# An antibody Fv against a Cardiobacterium plasmid stabilisation protein

The starting design is an antibody Fv that sits across a largely helical face of a plasmid stabilisation system protein from Cardiobacterium. Its structures are models, and every verdict on binding comes from computation rather than experiment.

Target sequence: MYRIRWRNLATAALEDIAAYIAEDNYYAAMRMVGKIRSATDNMIAFMPWMFPADDNRPDLRICTLARPYLIYYRILEDEYTVEIIDIIHAARGSKR

Starting Fv: VH: QVQLVQSGAEVKKPGSSVKVSCKASGYTYTVYVAHWVRQAPGQGLEWMGWIFLVTGKAQYNEKFKGRVTITADKSTSTAYMELSSLRSEDTAVYYCARDYDGYLYWGQGTTVTVSS VL: DIQMTQSPSSLSASVGDRVTITCKASQNIDDVVAWYQQKPGKAPKSLISSASTLQSGVPSRFSGSGSGTDFTLTISSLQPEDFATYFCQQLLKVPFTFGQGTKVEIK

This is the structural model for those sequences.
């Protein structure tokens, strides 16, 4: 399984998502964080090639297992590492 | 497996400040929310504030009227709570608690005694 | 601020008893409530989140219920290790206030 490395931008995005949801419900925020981390740790780390490349950023792949959030990552094959680049709400991430 | 270690007990004079540290170990990566909670002798628990460790965004209990400052150092996985203009009623055990996937992990507590 | 009122403030019970502790919020907080156990000289330990979700590693004799303003922690068969003070906490709005605590003594 691949190592998971979080870029500071992605970790900050995850914290901002949690802060936003926690304005309404602390436990809902923590559940969403857990869903996003489960997608990275239990799916992307094992099968990083299963998710499609982004049309606008073809060097990035998009995991959709934590709706409404899109997990942008890249595969560093030489390092056997997946790098989590950003997490974007689907409504704000669509540019097509 | 997350282990939280807080700094040692402190004795302070009224009007001074105290800064308590809370270091986490035994984790590889995660989003940490750190809470600070205090408990005066024979009293209940009082929430002081919380922080997101990477962004440094914090919220406070207004009871402390800007006397509390919560900060974090991601590189050492350490959260800090500083309480200024200490009064005798600030004598308490100060706890940090970190949330990981909906589970809270508590530090051992730091006794702060404010006396003249 | 949202106030959390626990009852009773203390109780004595025998091993094997069913113990019920209640917590009332000053306004609707849906299910955004936690329960904690604190033994003398120790940090609190999480028992329940979201009013009814049992934390991993907590014995199944502990349960939580309630929604809105009225919440209950129940110990179905009290054990000697359950001697402690129990707290509820609301996590809907900052400041995330605690109840005053309920001391459970074992005879």
């Amino acid at each position: 399984m691949y190592r998971i490395r979080w870029r500071n931008l992605a970790t900050a995005a995850l914290e901002d998502i949690a802060a936003y949801i926690a304005e309404d419900n602390y436990y809902a925020a923590m559940r969403m964080v857990g869903k996003i981390r489960s997608a990275t740790d239990n799916m992307i780390a094992f099968m990083p090639w299963m998710f499609p490349a982004d049309d606008n950023r073809p060097d990035l792949r998009i995991c959709t297992l934590a709706r409404p959030y899109l997990i942008y990552y890249r595969i560093l094959e030489d390092e056997y590492t997946v790098e989590i680049i950003d997490i974007i709400h689907a409504a704000r991430g669509s540019k097509r | 497996q997350v282990q939280l270690v807080q700094s040692g007990a402190e004795v302070k004079k009224p009007g001074s400040s105290v800064k308590v540290s809370c270091k986490a170990s035994g984790y590889t990566y995660t989003v940490y929310v750190a809470h600070w909670v205090r408990q005066a002798p024979g009293q209940g628990l009082e929430w002081m504030g919380w922080i997101f460790l990477v962004t440094g965004k914090a919220q406070y209990n207004e009871k402390f009227k800007g006397r509390v400052t919560i900060t974090a150092d991601k590189s050492t996985s350490t959260a800090y709570m500083e309480l200024s203009s200490l009064r005798s009623e600030d004598t308490a055990v100060y706890y940090c608690a970190r949330d990981y996937d909906g589970y809270l992990y508590w530090g051992q507590g730091t006794t702060v005694t404010v006396s003249s | 601020d949202i106030q959390m009122t626990q009852s009773p403030s203390s109780l004595s019970a025998s091993v094997g008893d069913r113990v019920t502790i209640t917590c009332k919020a000053s306004q609707n907080i849906d299910d955004v409530v936690a329960w904690y156990q604190q033994k003398p000289g120790k940090a609190p330990k999480s028992l329940i989140s979201s009013a009814s979700t049992l934390q991993s590693g907590v014995p199944s004799r502990f349960s939580g219920s309630g929604s809105g303003t009225d919440f209950t922690l129940t110990i179905s068969s009290l054990q000697p290790e359950d001697f402690a003070t129990y707290f509820c906490q609301q996590l809907l709005k900052v400041p995330f206030t605690f109840g005053q605590g309920t001391k459970v003594e074992i005879k």

Antibody residues carry the prefix HC (heavy chain) or LC (light chain), and unprefixed residues belong to the target. Numbering runs sequentially along each chain.

CDR-H2 lies along the target helix bearing T11, E15 and A19, with several hydrogen bonds converging on E15. CDR-H1 reaches L14 and D41. Further along the surface, HC H35, HC W50 and HC D99 surround Y26, while the light chain covers Y27. Each mutant is compared with the template, the best design up to that point.

## HC T30P and HC V54T

This pair of substitutions ranks better than the starting design and becomes the template. In CDR-H1, HC T30 only grazes R37, whereas proline packs against both R37 and W6. In CDR-H2, HC T54 keeps the valine's packing and backbone hydrogen bond, and adds a side-chain bond to E15. Threonine has nearly the shape of valine but offers the carboxylate a hydroxyl. Either change could account for the gain.

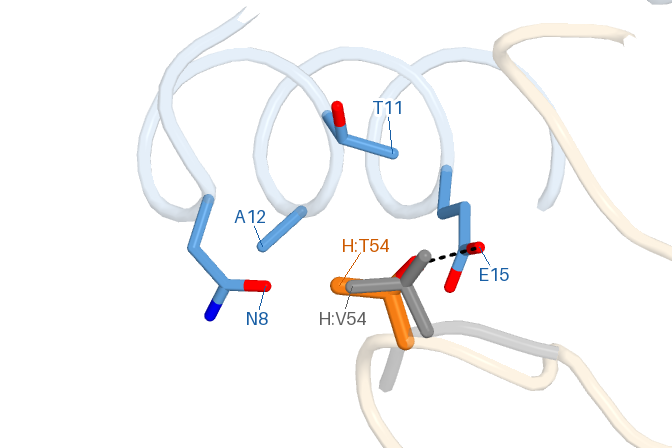
HC V54T beside target N8, T11, A12 and E15, with the old side chain gray, the new one orange and target residues blue. Here and below, any dashes link polar atoms that lie close in one sampled model; the description keeps to bonds found in a majority of the models.

## HC Y32Q, HC K57R, LC V94S and LC F96L

The four substitutions together rank better, and all are carried forward. HC K57 in CDR-H2 forms a salt bridge with D16. Arginine, with its broader charged group, bridges to E23 as well, bonds to the D16 backbone and lies against A19. In CDR-H1, HC Q32 makes a backbone hydrogen bond to E15, which the tyrosine hardly reached. In CDR-L3, LC L96 packs on Y26 as phenylalanine did, and LC 94 stays clear of the target. The heavy-chain gains are suggestive, though none is isolated.

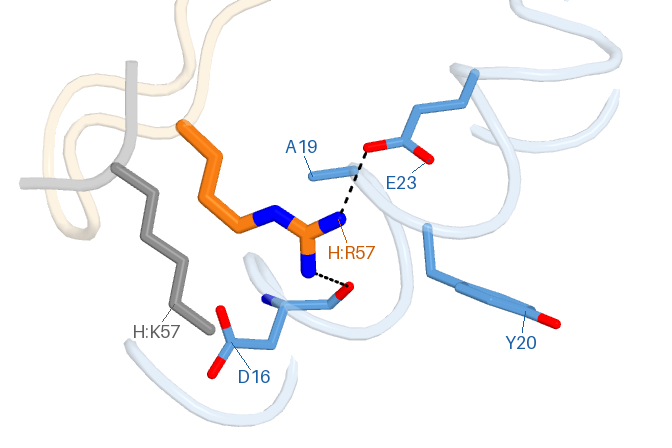
HC K57R with target D16, A19, Y20 and E23.

## HC Y29F, HC F52T, LC V32L and LC L91F

This mutant ranks far worse, and no reliable bound arrangement emerges. In the template, HC Y29 of CDR-H1 lies against V33 and R37 and bonds to the R37 backbone, while HC F52 of CDR-H2 covers E15, A18, A19 and A22. LC V32 and LC L91, in CDR-L1 and CDR-L3, adjoin Y27. Losing a hydroxyl, removing a ring or crowding Y27 could each contribute.

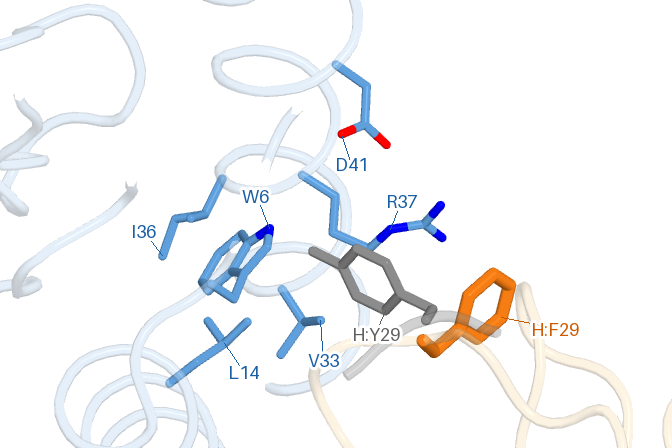
HC Y29F near target W6, L14, V33, I36, R37 and D41.

## HC Y29L, HC F52I, HC D101F and LC L92Q

The ranking is far worse with these substitutions, and the Fv cannot be placed with confidence. Besides removing two aromatic rings, they eliminate the charge with which HC D101 in CDR-H3 pairs with R37. LC L92 in CDR-L3, which packs on N25, becomes polar. With no dependable model, the cause remains open.

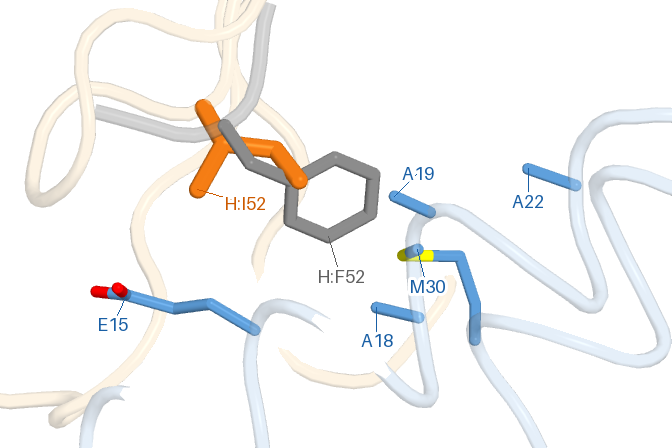
HC F52I facing target E15, A18, A19, A22 and M30.

## HC F52I, HC T54E, HC R57E and LC L91M

This combination also ranks far worse, leaving the pose uncertain. It puts glutamates where HC T54 donated a hydrogen bond to E15 and HC R57 paired with D16 and E23, so repulsion is plausible. The HC F52 ring is missing again, and flexible methionine replaces LC L91 beside Y27.

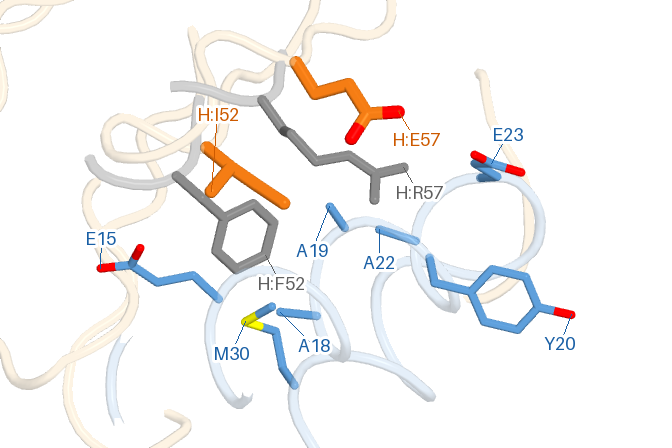
HC F52I and HC R57E along target E15, A18, A19, Y20, A22, E23 and M30.

## HC Y29I, HC T54H, LC V32F and LC L96F

Against the template, the mutant ranks far worse. HC I29 still touches R37 but loses the tyrosine's hydrogen bond and its contact with V33. HC H54 reaches N8 and A12 while giving up the side-chain bond to E15. LC F32 adds N25 to its Y27 contact, and LC F96 stays on Y26. The extra packing apparently fails to offset the lost hydrogen bonds.

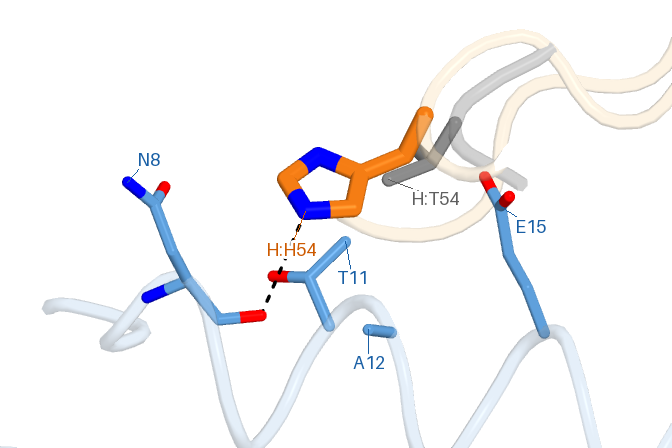
HC T54H among target N8, T11, A12 and E15.

## HC P30T and LC L96F

Restoring these two starting residues gives a mutant that ranks worse. HC T30 keeps W6, leaves T11 and gains a hydrogen bond to R37. LC F96 only brushes Y26, where leucine packed, and nearby HC W50 loses A19 and E23. The larger ring may fit less well here, although the two reversions are not separated.

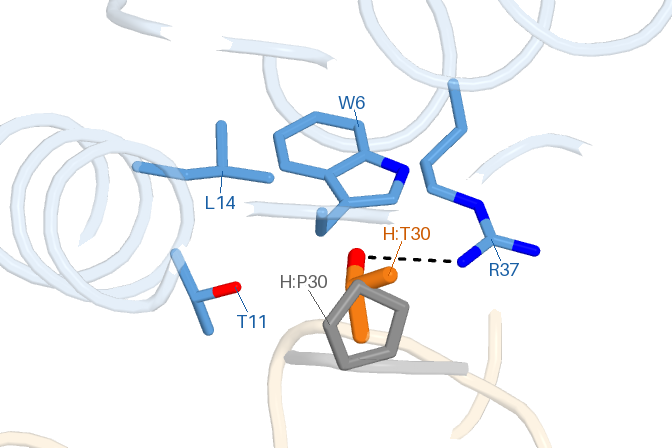
HC P30T near target W6, T11, L14 and R37.

## HC P30T and HC Q32F

These CDR-H1 substitutions rank worse. HC T30 loses the proline's packing on W6 and T11. HC F32 trades the backbone bond to E15 for packing on L14, E15, V33 and R37, but HC V31 loses the first three of those partners. The ring seems to displace its neighbour, covering a patch that was already occupied.

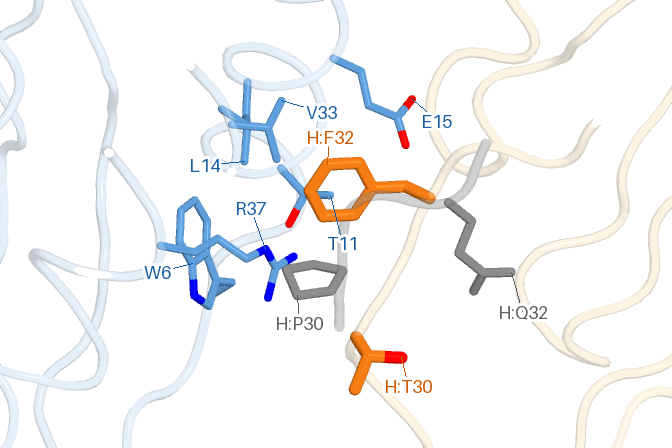
HC Q32F and HC P30T with target W6, T11, L14, E15, V33 and R37.

## HC Y29S and HC D99G

With both side chains cut back, the design ranks worse. HC S29 scarcely reaches R37 and no longer covers V33. In CDR-H3, HC D99 had hydrogen-bonded to Y26 and packed on M30, and glycine does neither. Lost contact at two separate sites probably explains the decline.

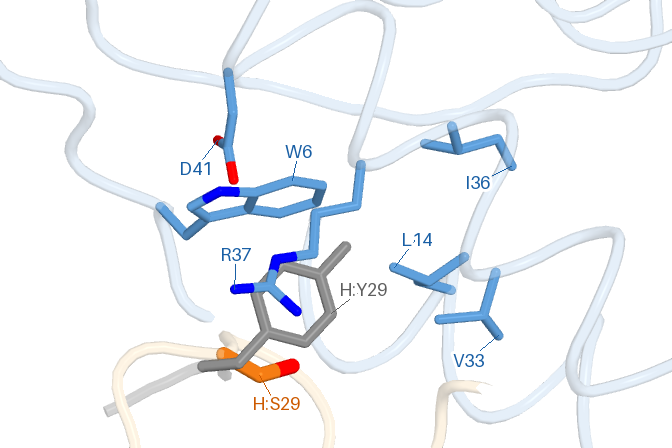
HC Y29S near target W6, L14, V33, I36, R37 and D41.

## HC P30A and HC H35D

The double mutant ranks worse. HC A30 retains W6 but not T11. At the end of CDR-H1, HC D35 still hydrogen-bonds to Y26, yet lacks the histidine's packing against it. This suggests that a polar partner alone may be insufficient at HC 35.

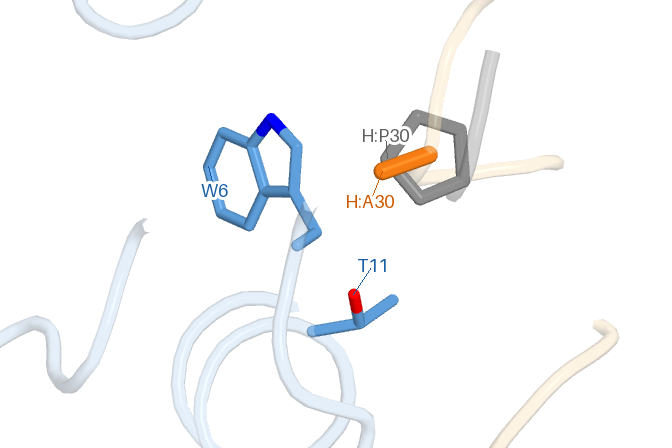
HC P30A beside target W6 and T11.

## HC H35F and HC T55H

Here the result is a far worse ranking. HC F35 packs on Y26 but cannot hydrogen-bond to it, the converse of the aspartate. In CDR-H2, HC H55 exchanges the threonine's A12 contact and side-chain bond to E15 for packing on E15 and D16. Histidine may suit HC 35 because it supplies both a ring and a polar atom, though each test includes a second substitution.

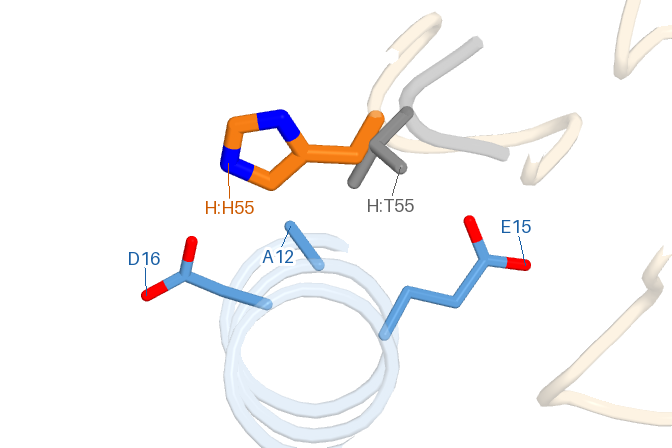
HC T55H against target A12, E15 and D16.

## HC P30T and HC R57K

This mutant ranks about level with the template, which is retained. HC T30 keeps W6 and loses T11. HC K57 preserves the D16 salt bridge and A19 packing, without the E23 bridge or the bond to the D16 backbone. Lysine thus appears adequate. The proline also looks dispensable, which shifts suspicion for the earlier HC P30T declines toward LC L96F and HC Q32F.

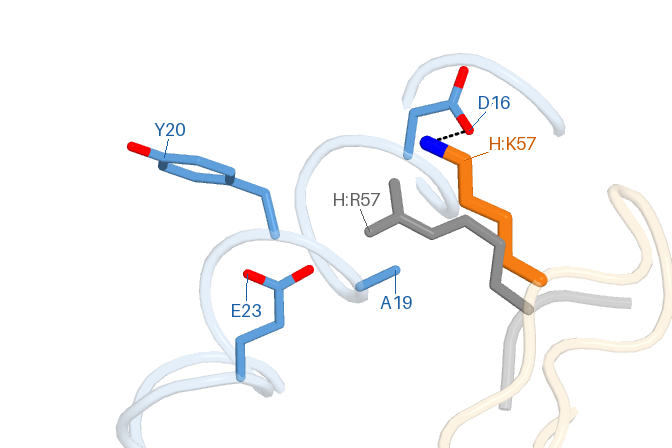
HC R57K with target D16, A19, Y20 and E23.

## HC T55I and LC V32A

The pair ranks better and forms the new template. HC I55 gives up a side-chain hydrogen bond to E15 but keeps the backbone bond, and extends its packing from A12 to E15 and D16. HC R57 lets go of D16. In CDR-L1, LC A32 still touches Y27, and neighbouring LC D31 now packs against and hydrogen-bonds to that tyrosine, perhaps because alanine leaves more room. The gain may come from either chain.

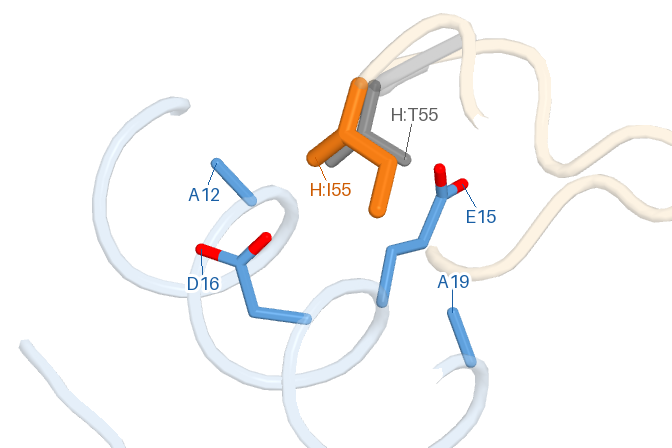
HC T55I over target A12, E15, D16 and A19.

## HC W50D and LC D31W

Swapping tryptophan and aspartate between these positions ranks worse. HC W50 in CDR-H2 covers A22 and Y26, whereas aspartate makes only glancing contact with Y26. LC W31, despite its size, loses the hydrogen bond and most of the contact with Y27. Each residue seems poorly matched to the other's site.

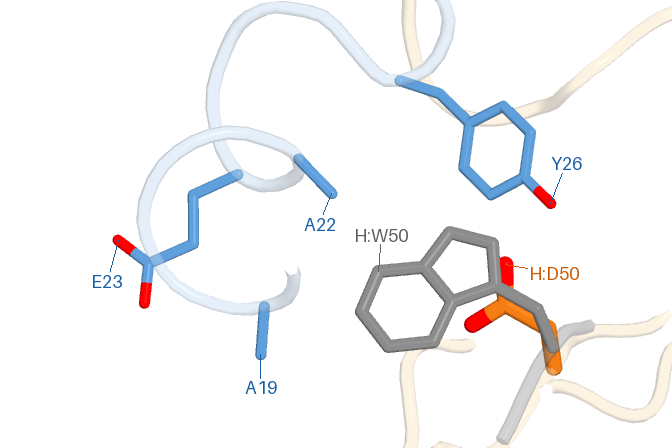
HC W50D near target A19, A22, E23 and Y26.

## HC D99K and LC S50A

A worse ranking follows these substitutions. HC K99 loses the aspartate's hydrogen bond to Y26 and only skims M30. In CDR-L2, LC A50 lacks the serine hydroxyl that bonded to Y27 and has little contact with the ring. Both target tyrosines lose a polar partner, a likely reason for the decline.

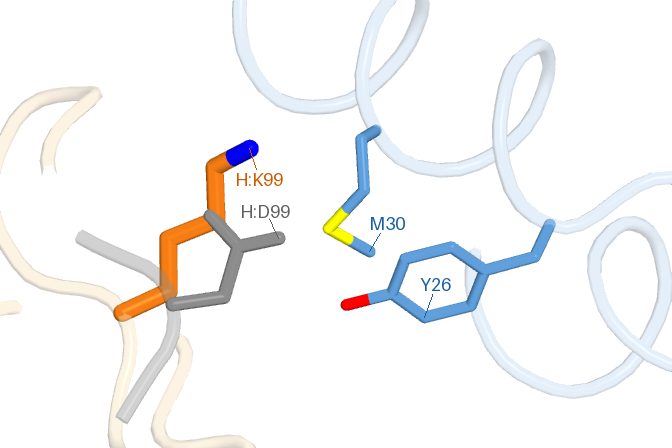
HC D99K beside target Y26 and M30.

## HC T54I, HC I55T, HC A58T and HC Y100E

This heavy-chain mutant ranks worse. HC I54 loses A12 and the side-chain bond to E15. HC T55 regains such a bond but no longer packs on E15 and D16, and LC D31 parts from Y27. HC 58 in CDR-H2 and HC 100 in CDR-H3 have no lasting target contact before or after, so any effect there is probably indirect. The order of threonine and isoleucine may matter.

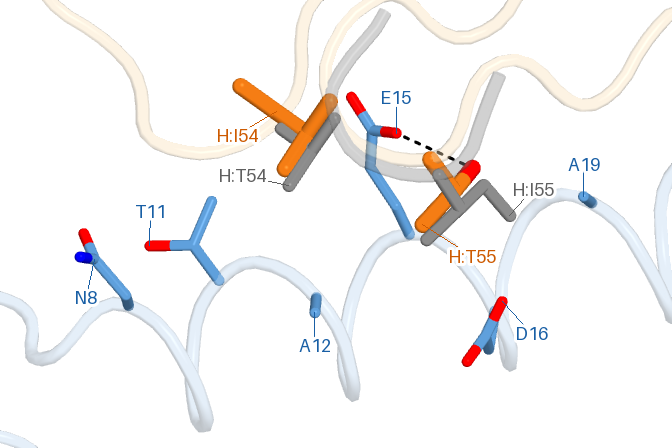
HC T54I and HC I55T along target N8, T11, A12, E15, D16 and A19.

## HC F52M, HC T54I, HC I55Y and HC R57P

Remodelled in this way, CDR-H2 yields a mutant that ranks far worse. HC M52 keeps most of the phenylalanine's contacts but misses A22. HC I54 and HC Y55 touch only E15, with their hydrogen bonds gone. HC P57 loses A19 and the E23 salt bridge. The loss of backbone bonds suggests that the loop has shifted on the helix.

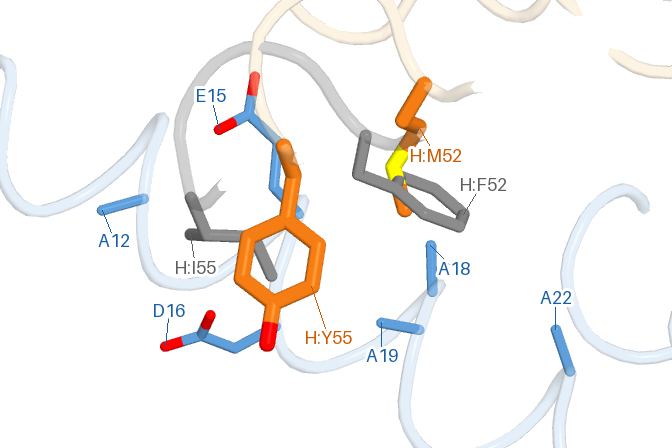
HC F52M and HC I55Y with target A12, E15, D16, A18, A19 and A22.

## The final design and what the target favors

The best design is the template formed by HC T55I and LC V32A. It also carries HC T30P, HC Y32Q, HC V54T, HC K57R, LC V94S and LC F96L. It ranks far better than the start, and its interface is predicted with confidence.

Final Fv: VH: QVQLVQSGAEVKKPGSSVKVSCKASGYTYPVQVAHWVRQAPGQGLEWMGWIFLTIGRAQYNEKFKGRVTITADKSTSTAYMELSSLRSEDTAVYYCARDYDGYLYWGQGTTVTVSS VL: DIQMTQSPSSLSASVGDRVTITCKASQNIDDAVAWYQQKPGKAPKSLISSASTLQSGVPSRFSGSGSGTDFTLTISSLQPEDFATYFCQQLLKSPLTFGQGTKVEIK

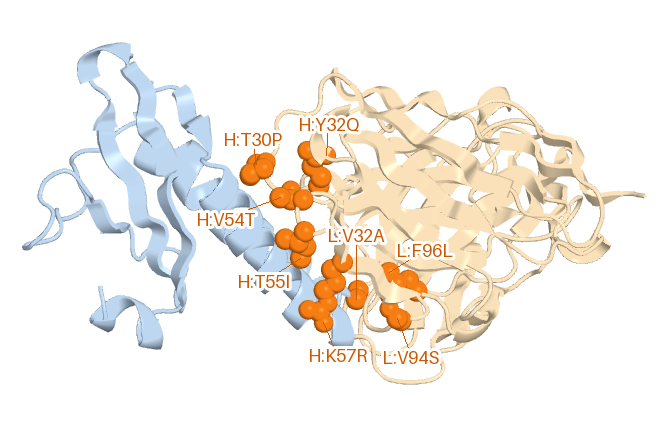
The final complex, with the target pale blue, the Fv pale orange and side chains that differ from the start as orange spheres.

Because substitutions were always combined, preferences at single positions are inferences. Along the E15 helix, the predictions favor a CDR-H2 that keeps its backbone hydrogen bonds, with a small hydroxyl-bearing residue at HC 54, a branched hydrophobic one at HC 55 and a positive charge at HC 57. The alanine-rich surface suits phenylalanine at HC 52, and every mutant replacing it ranks far worse.

At Y26 and Y27, the models favor packing combined with hydrogen bonds. HC W50 and LC L96 pack on Y26, with HC H35 and HC D99 as its polar partners. LC D31 and LC S50 bond to Y27 beside a small LC A32, while LC L91 and LC L92 pair with the target backbone. At the other end, HC Y29 and HC D101 give R37 an aromatic neighbour and a counter-charge, and HC V31 covers L14 and V33.

The predictions argue against acidic residues facing E15, D16 and E23, against bulky rings at HC 32 or LC 32, and against removing the hydrogen-bond partners of either target tyrosine.